# Nanobody design against a molybdopterin synthase sulfur carrier subunit

The target was the sulfur carrier subunit of a bacterial molybdopterin synthase.

Target sequence: MMSKIRTTIKFFASMKDAIGERERTVLLPEGSNVDYILKDLKNQYPKLAKMIDCSFIALNEEYALKHTLLKEGDSLAIIPPVSGG

Starting nanobody: QVQLVESGGGLVQAGGSLRLSCAVSGRTSSIVAVGWFRQAPGKEREFVAGIGWRSGSTYVADSAKGRFTISRDNAKNSVYLQMDSLKPEDTALYYCAALRIYRDDDDDEEDAFVYWGQGTQVTVSS

Folding the sequences together gives this model.
């Protein structure tokens, strides 16, 4: 019986700089969604809450919604807005 | 590599509607999502709505839920923000932005970039 899933969180640009990590693997309860990760990160890094709220979120290189369920082995990217091209 | 041009802003009375357009051009094959953001004078930029480039999945921020709708015209490579029931607090410079994810030629790691348009002004009078 498996009650946890493994998800890789990838941090880009100013998010990577602020957290000091390029990526992090986390174990989450089965049934967790994207919002679970975002809320957890805001709790750990309250000063990044607005940056997280303005970030694009991609799950396995596809645009993700907060309520999208996570699966074992998923890769979640958090891409804060930076200067445009 | 990717260019975005916003249009459709203007002056409108409270309760009115506007439709913003974001024309996307350049290397569009690796675009993952397009979003609308806004920034009012003296305030931080905030997310308004987003749409998945391939999937068409949409998300609208709580401040705009029920009033704004984001959509995409695949044939025109354009993204639209329909803004209804406008309020004076919606007054802001509105930007579209595109998320691009790709692998760099120099290594196997994924890179992500956000490209921005120049913005279009929306002014809602009371």
């Amino acid at each position: 019986m498996m009650s946890k899933i493994r998800t890789t969180i990838k941090f880009f640009a100013s998010m990577k700089d602020a957290i000091g990590e390029r990526e992090r693997t986390v174990l989450l309860p089965e049934g967790s969604n994207v919002d679970y990760i975002l809320k957890d990160l805001k709790n750990q890094y309250p000063k990044l809450a607005k940056m997280i709220d303005c970030s694009f979120i991609a799950l396995n290189e596809e645009y993700a919604l907060k309520h999208t369920l996570l699966k074992e082995g998923d890769s979640l990217a958090i891409i804060p807005p930076v200067s445009g091209g | 590599q990717v260019q975005l041009v916003e249009s459709g802003g203007g002056l409108v009375q409270a309760g009115g509607s506007l439709r913003l357009s974001c024309a996307v051009s350049g290397r569009t094959s690796s675009i993952v999502a397009v979003g609308w953001f806004r920034q009012a004078p003296g305030k931080e930029r905030e997310f308004v709505a987003g749409i998945g480039w391939r999937s068409g999945s949409t998300y609208v921020a709580d401040s705009a839920k029920g009033r704004f709708t984001i959509s995409r015209d695949n044939a025109k490579n354009s993204v639209y923000l329909q803004m209804d029931s406008l309020k004076p607090e919606d007054t802001a410079l509105y930007y579209c932005a595109a998320l691009r994810i790709y692998r760099d030629d120099d290594d196997d790691e994924e890179d992500a970039f956000v490209y921005w348009g120049q913005g279009t002004q929306v002014t809602v009078s009371s």

The target site combined hydrophobic and aromatic residues (Phe12, Phe56, Tyr63, Ile79) with an acidic loop (Glu61, Glu62) and basic Lys10 and Arg22. All structures and binding outcomes here were predicted computationally, not measured. Each candidate was made from the best design so far, and numbering is sequential along each chain.

## 1. S57H

Predicted binding by the S57H variant fell far behind that of the starting design. In CDR2, Ser57 had grazed target Tyr63 and Leu65, whereas histidine grazed only Tyr63. Binder Val114 also lost target Phe56, so the larger side chain may have disturbed the wider fit.

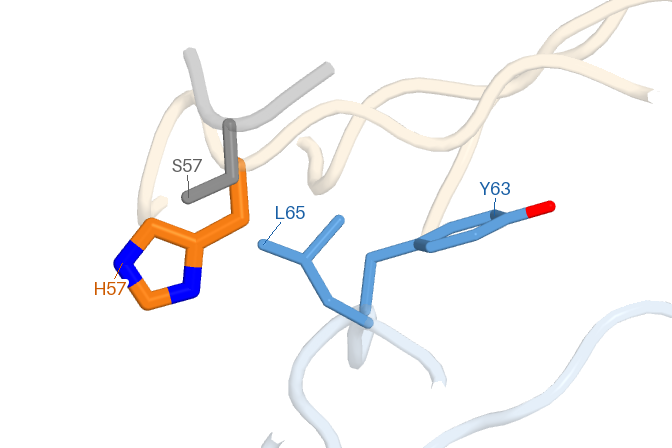
S57H beside target Tyr63 and Leu65, with the old side chain gray, the new one orange and target residues blue. Only one of the repeated predictions is pictured each time, with dashes for its possible hydrogen bonds; the text goes by what most predictions agree on, which may be fewer bonds.

## 2. Y115R

For Y115R, the predicted outcome was a large loss of affinity. Tyr115 in CDR3 had only brushed target Gly85, and arginine made no lasting contact. The cost was perhaps indirect, since binder Val32 and Ile101 lost target Tyr63 and Glu61, respectively.

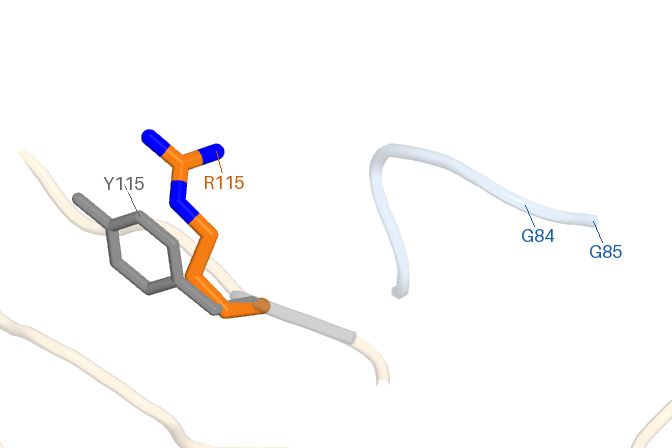
Y115R with target Gly84 and Gly85.

## 3. Y59R/F113R

Following Y59R/F113R, the nanobody was expected to bind more tightly. In CDR2, Tyr59 had rested against target Lys66, and arginine instead put a like charge nearby. CDR3 position 113 had no stable contact before or after. Binder Phe37 gained target Pro81, but the contacts did not clearly explain the improvement. Both replacements were carried forward.

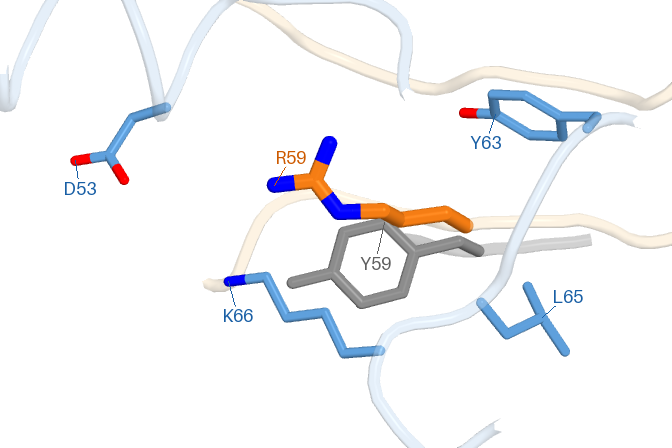
Y59R with target Asp53, Tyr63, Leu65 and Lys66.

## 4. V32P

For the V32P variant, computed affinity declined sharply. Val32 in CDR1 had lain against target Glu61, Glu62 and Tyr63, but proline kept only Glu61. Binder Arg54 also lost its salt bridge to target Glu62. Proline's constrained backbone may have fitted the acidic loop poorly.

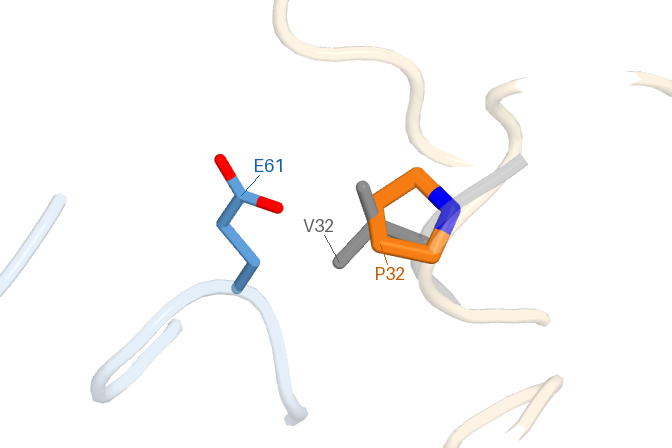
V32P with target Glu61, the old binder superimposed on the new pose.

## 5. G52R

Predicted binding by the G52R variant trailed that of the best design so far. Gly52 in CDR2 had skimmed target Tyr63. Arginine formed a salt bridge with target Glu62 and a hydrogen bond to the Asn60 backbone. However, the pose shifted and binder Ala33 lost target Phe56 and Tyr63, which may have outweighed the new bonds.

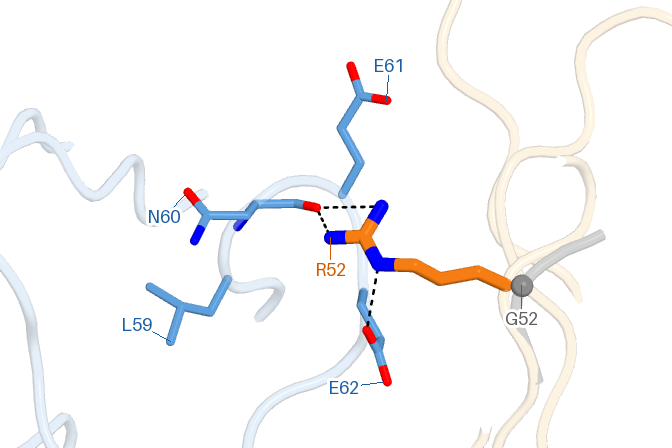
G52R with target Leu59, Asn60, Glu61 and Glu62, the old binder superimposed on the new pose.

## 6. A33Y

For A33Y, the prediction was a gain of affinity. Ala33 in CDR1 had contacted target Phe56 and Tyr63, while tyrosine lay against Glu62 and Tyr63. The nanobody moved, bringing its framework residues Phe37 and Phe47 onto target Tyr63. This aromatic cluster plausibly explained the gain, and the replacement was kept.

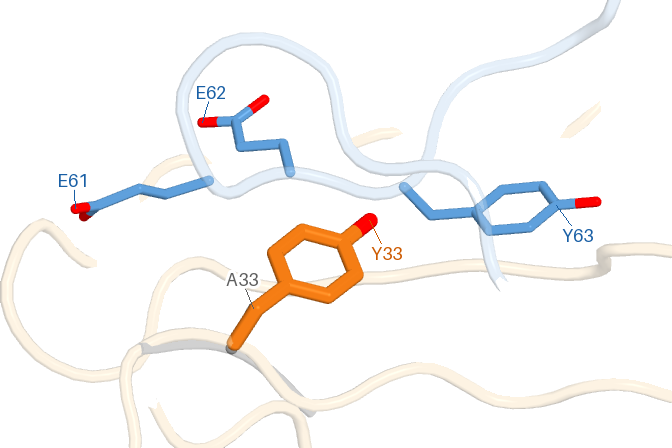
A33Y with target Glu61, Glu62 and Tyr63, the old binder superimposed on the new pose.

## 7. L99P

Following L99P, the nanobody was expected to bind far less tightly. Leu99 in CDR3 had spanned target Phe56 and Glu61, whereas proline merely grazed Ile79. The pose changed and binder Ile101 left target Glu61, suggesting that proline both removed packing and reshaped the loop.

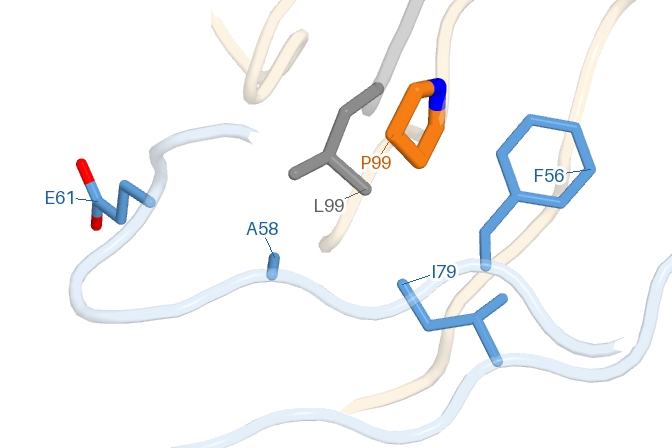
L99P with target Phe56, Ala58, Glu61 and Ile79.

## 8. V114Y

For the V114Y variant, modelled affinity dropped steeply. In CDR3, tyrosine kept valine's contacts with target Phe56 and Ile79 and added Pro80 and Pro81, but binder Leu99 lost target Glu61. Despite touching more of the target, the ring may have been too bulky here.

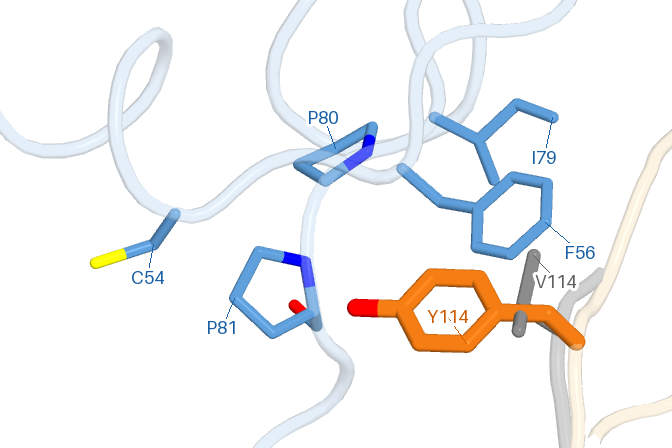
V114Y with target Cys54, Phe56, Ile79, Pro80 and Pro81.

## 9. E109Q

Predicted binding by the E109Q variant resembled that of the best design so far. Glu109 in CDR3 had formed a salt bridge with target Arg22. Neutral glutamine lost the bridge but stayed against that arginine, so the charge appeared dispensable. The replacement was not kept.

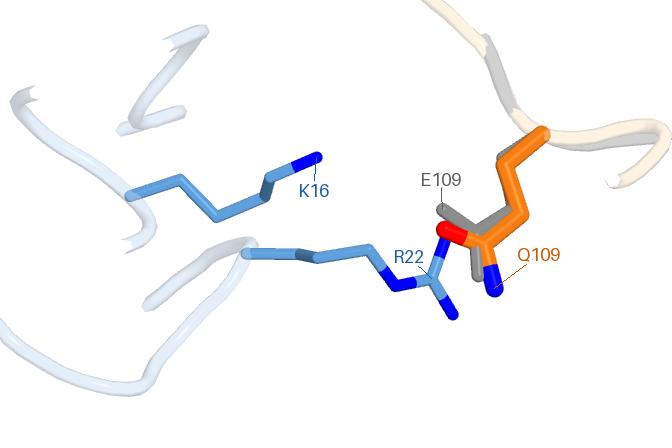
E109Q with target Lys16 and Arg22.

## 10. I101T

For I101T, the predicted outcome was a loss of affinity. Threonine exchanged isoleucine's packing against target Glu61 for a hydrogen bond, and the pose shifted. Elsewhere in CDR3, Tyr102 gained contacts, but Glu110 lost its salt bridge to target Lys10 and Ala112 left target Phe12. The new bond apparently did not compensate.

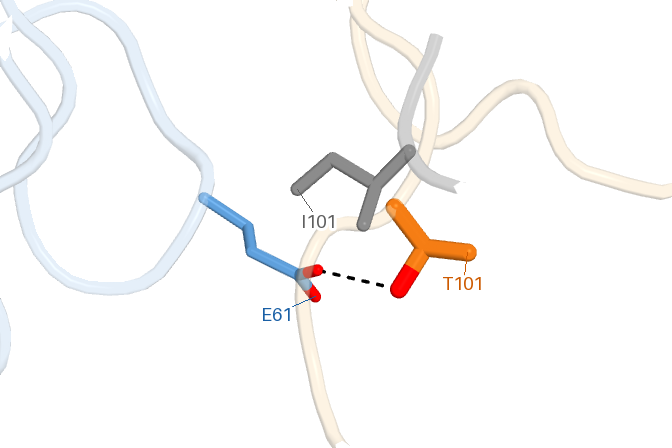
I101T with target Glu61.

## 11. Y33Q

Following Y33Q, much weaker binding was predicted. Glutamine stayed against target Glu62 but replaced tyrosine's packing against target Tyr63 with a hydrogen bond to its backbone. No other contacts changed, which suggested that the aromatic packing mattered.

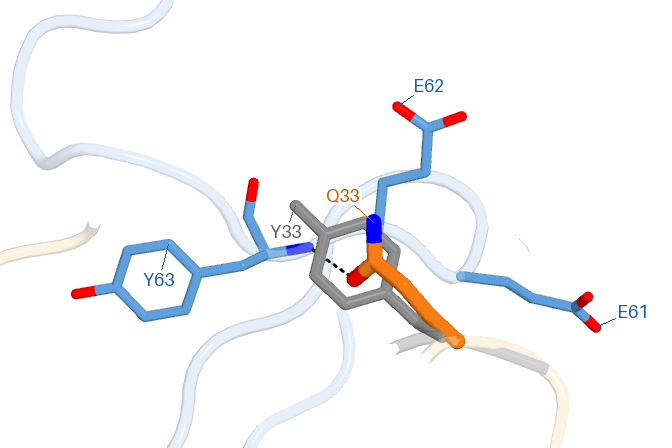
Y33Q with target Glu61, Glu62 and Tyr63.

## 12. Y33H/E110D

For the Y33H/E110D variant, computed affinity declined greatly. Binder His33 kept target Glu62 but lost Tyr63. In CDR3, the shorter Asp110 switched its salt bridge from target Lys10 to Arg22 and touched Phe12. The lost Tyr63 packing echoed Y33Q, although either replacement could have contributed.

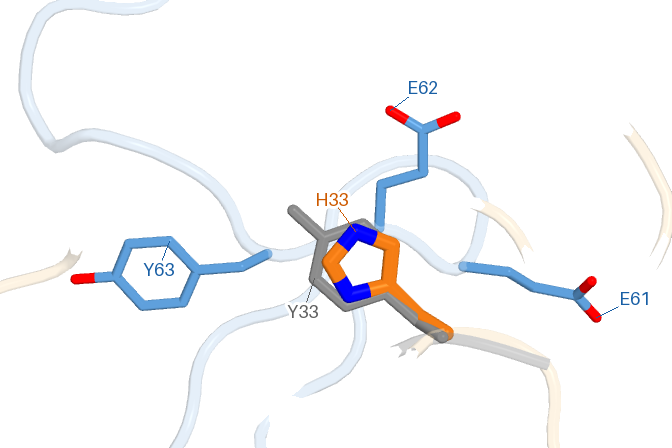
Y33H with target Glu61, Glu62 and Tyr63.

## 13. G52R

Predicted binding by the G52R variant, now made with binder Tyr33 present, surpassed that of the best design so far. Glycine had made no stable contact, while arginine again bonded to target Glu62 and the Asn60 backbone, this time without shifting the pose. Only A33Y distinguished this design from candidate 5, so the tyrosine had probably seated the nanobody where arginine could fit. G52R was carried forward.

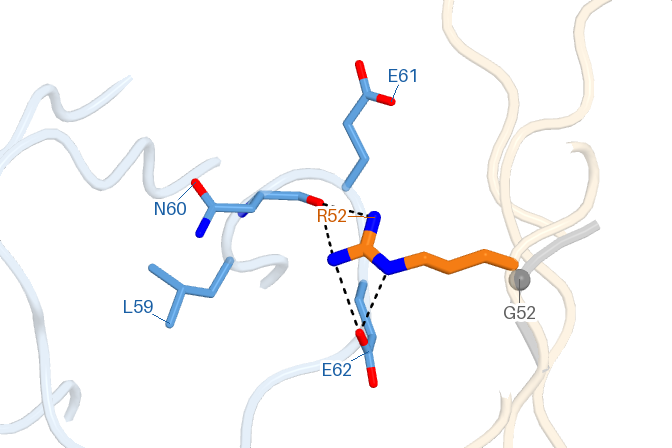
G52R with target Leu59, Asn60, Glu61 and Glu62.

## 14. A112K

For A112K, the prediction was a large loss of affinity. Like alanine, lysine at this CDR3 position met target Phe12 and Ile79, but the nanobody shifted and its Tyr33 lost target Glu62 and Tyr63. A positive charge was probably ill suited to this hydrophobic patch.

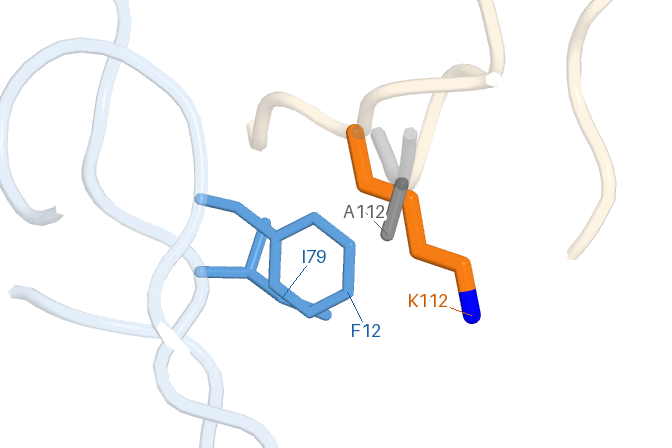
A112K with target Phe12 and Ile79.

## 15. R59Y/L99Q

Following R59Y/L99Q, the nanobody was expected to bind much less tightly. In the best design so far, Arg59 had formed a salt bridge with target Glu62, and binder Leu99 had rested against target Glu61. The candidate could not be placed reliably on the target, so contacts could not explain the loss or assign it to either replacement.

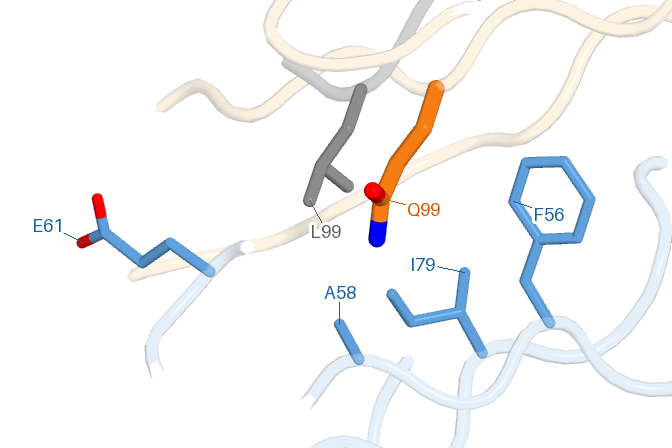
L99Q with target Phe56, Ala58, Glu61 and Ile79.

## 16. R52H/A112M

For the R52H/A112M variant, modelled affinity declined. Binder His52 hydrogen-bonded to target Glu61 but lacked arginine's bonds to Glu62 and Asn60. Binder Met112 kept target Phe12 and Ile79 and added Ala77. The missing salt bridge was a plausible cause, though neither replacement was tested alone.

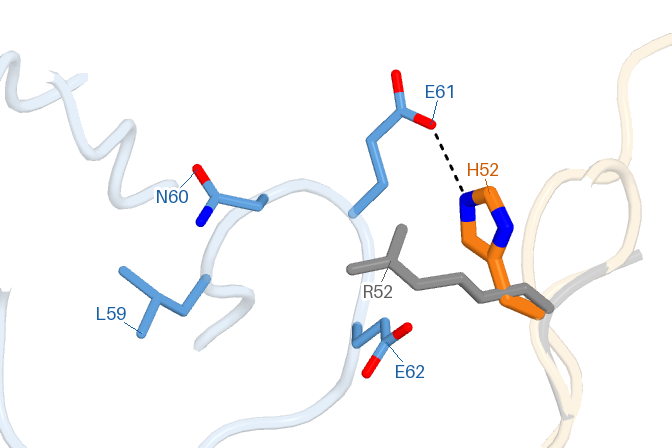
R52H with target Leu59, Asn60, Glu61 and Glu62.

## 17. I101K

Predicted binding by the I101K variant fell short of the best design so far. Despite its opposite charge, lysine hardly reached target Glu61, where isoleucine had packed. As with I101T, the pose moved, separating binder Glu110 from target Lys10 and binder Ala112 from target Phe12. Isoleucine may have helped hold CDR3 in place.

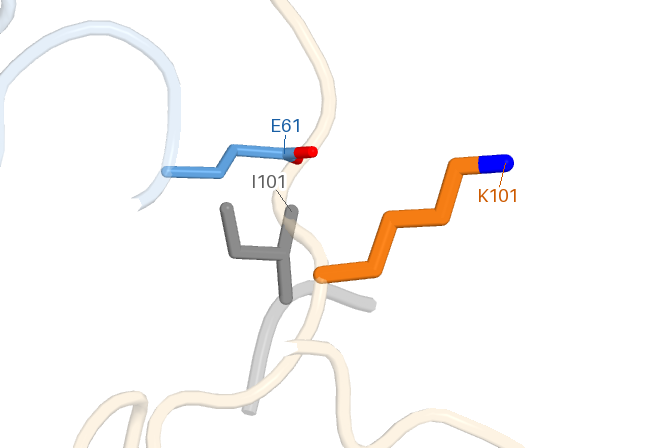
I101K with target Glu61.

## 18. A112Y

For A112Y, the predicted outcome was essentially unchanged affinity. Tyrosine retained alanine's contacts with target Phe12 and Ile79 and added Ala77. There seemed to be room for a large neutral side chain but no benefit, and alanine stayed.

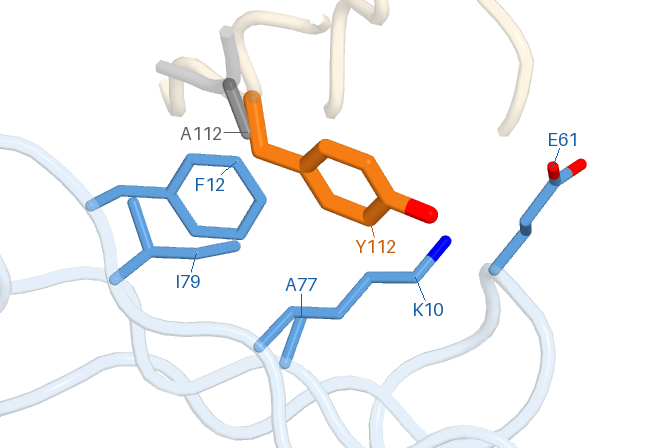
A112Y with target Lys10, Phe12, Glu61, Ala77 and Ile79.

## 19. R52A/A112R

Following R52A/A112R, far weaker binding was predicted. Binder Ala52 gave up arginine's bonds to the acidic loop and only brushed target Glu62. Binder Arg112 covered the hydrophobic patch but placed its positive charge near target Lys10. Both changes plausibly hurt, but their effects were not separated.

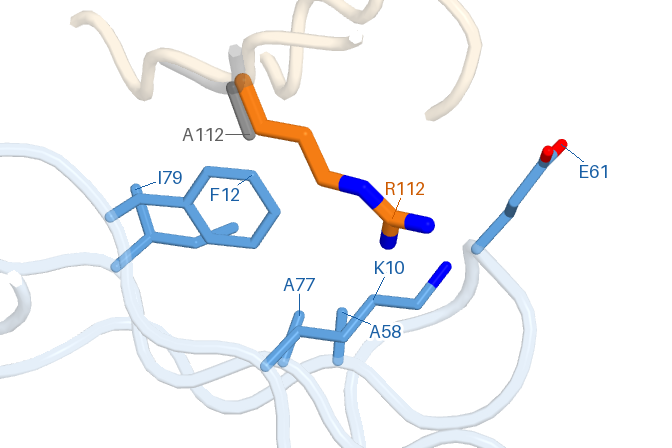
A112R with target Lys10, Phe12, Ala58, Glu61, Ala77 and Ile79.

## Final design

The best design overall was candidate 13, carrying A33Y/G52R/Y59R/F113R. Its predicted binding was far better than that of the starting design, and its interface was modelled with confidence.

Final sequence: QVQLVESGGGLVQAGGSLRLSCAVSGRTSSIVYVGWFRQAPGKEREFVAGIRWRSGSTRVADSAKGRFTISRDNAKNSVYLQMDSLKPEDTALYYCAALRIYRDDDDDEEDARVYWGQGTQVTVSS

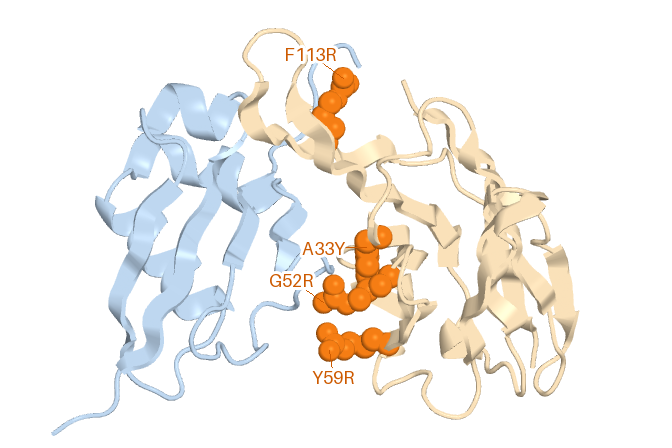
The final complex, with the target pale blue, the binder pale orange and side chains that differ from the start as orange spheres.

## What this target wants from a binder

The predictions favored aromatic packing around target Tyr63 and Phe56, supplied by binder Tyr33 with framework Phe37, Phe47 and Trp116. They also favored arginine at binder position 52, facing target Glu62, but only once binder Tyr33 was present. Binder Arg59 and Arg113, introduced together, ended up against target Glu62 and Val82, respectively.

In CDR3, the predictions favored keeping aliphatic side chains: Leu99 and Ile101 against target Glu61, and binder Val114 against target Phe56 and Ile79. Binder position 112 suited an uncharged residue, alanine or tyrosine, over target Phe12 and Ile79. Binder Glu110 paired with target Lys10 but was never varied alone, while the charge at binder position 109 seemed optional.

The predictions disfavored proline at binder positions 32 and 99, glutamine at 33, threonine or lysine at 101, positive charge at 112 and tyrosine at 114. S57H and Y115R were also costly, although both positions lay at the margin of the interface. Extra contacts or hydrogen bonds were no assurance of better predicted binding, especially when existing packing was lost.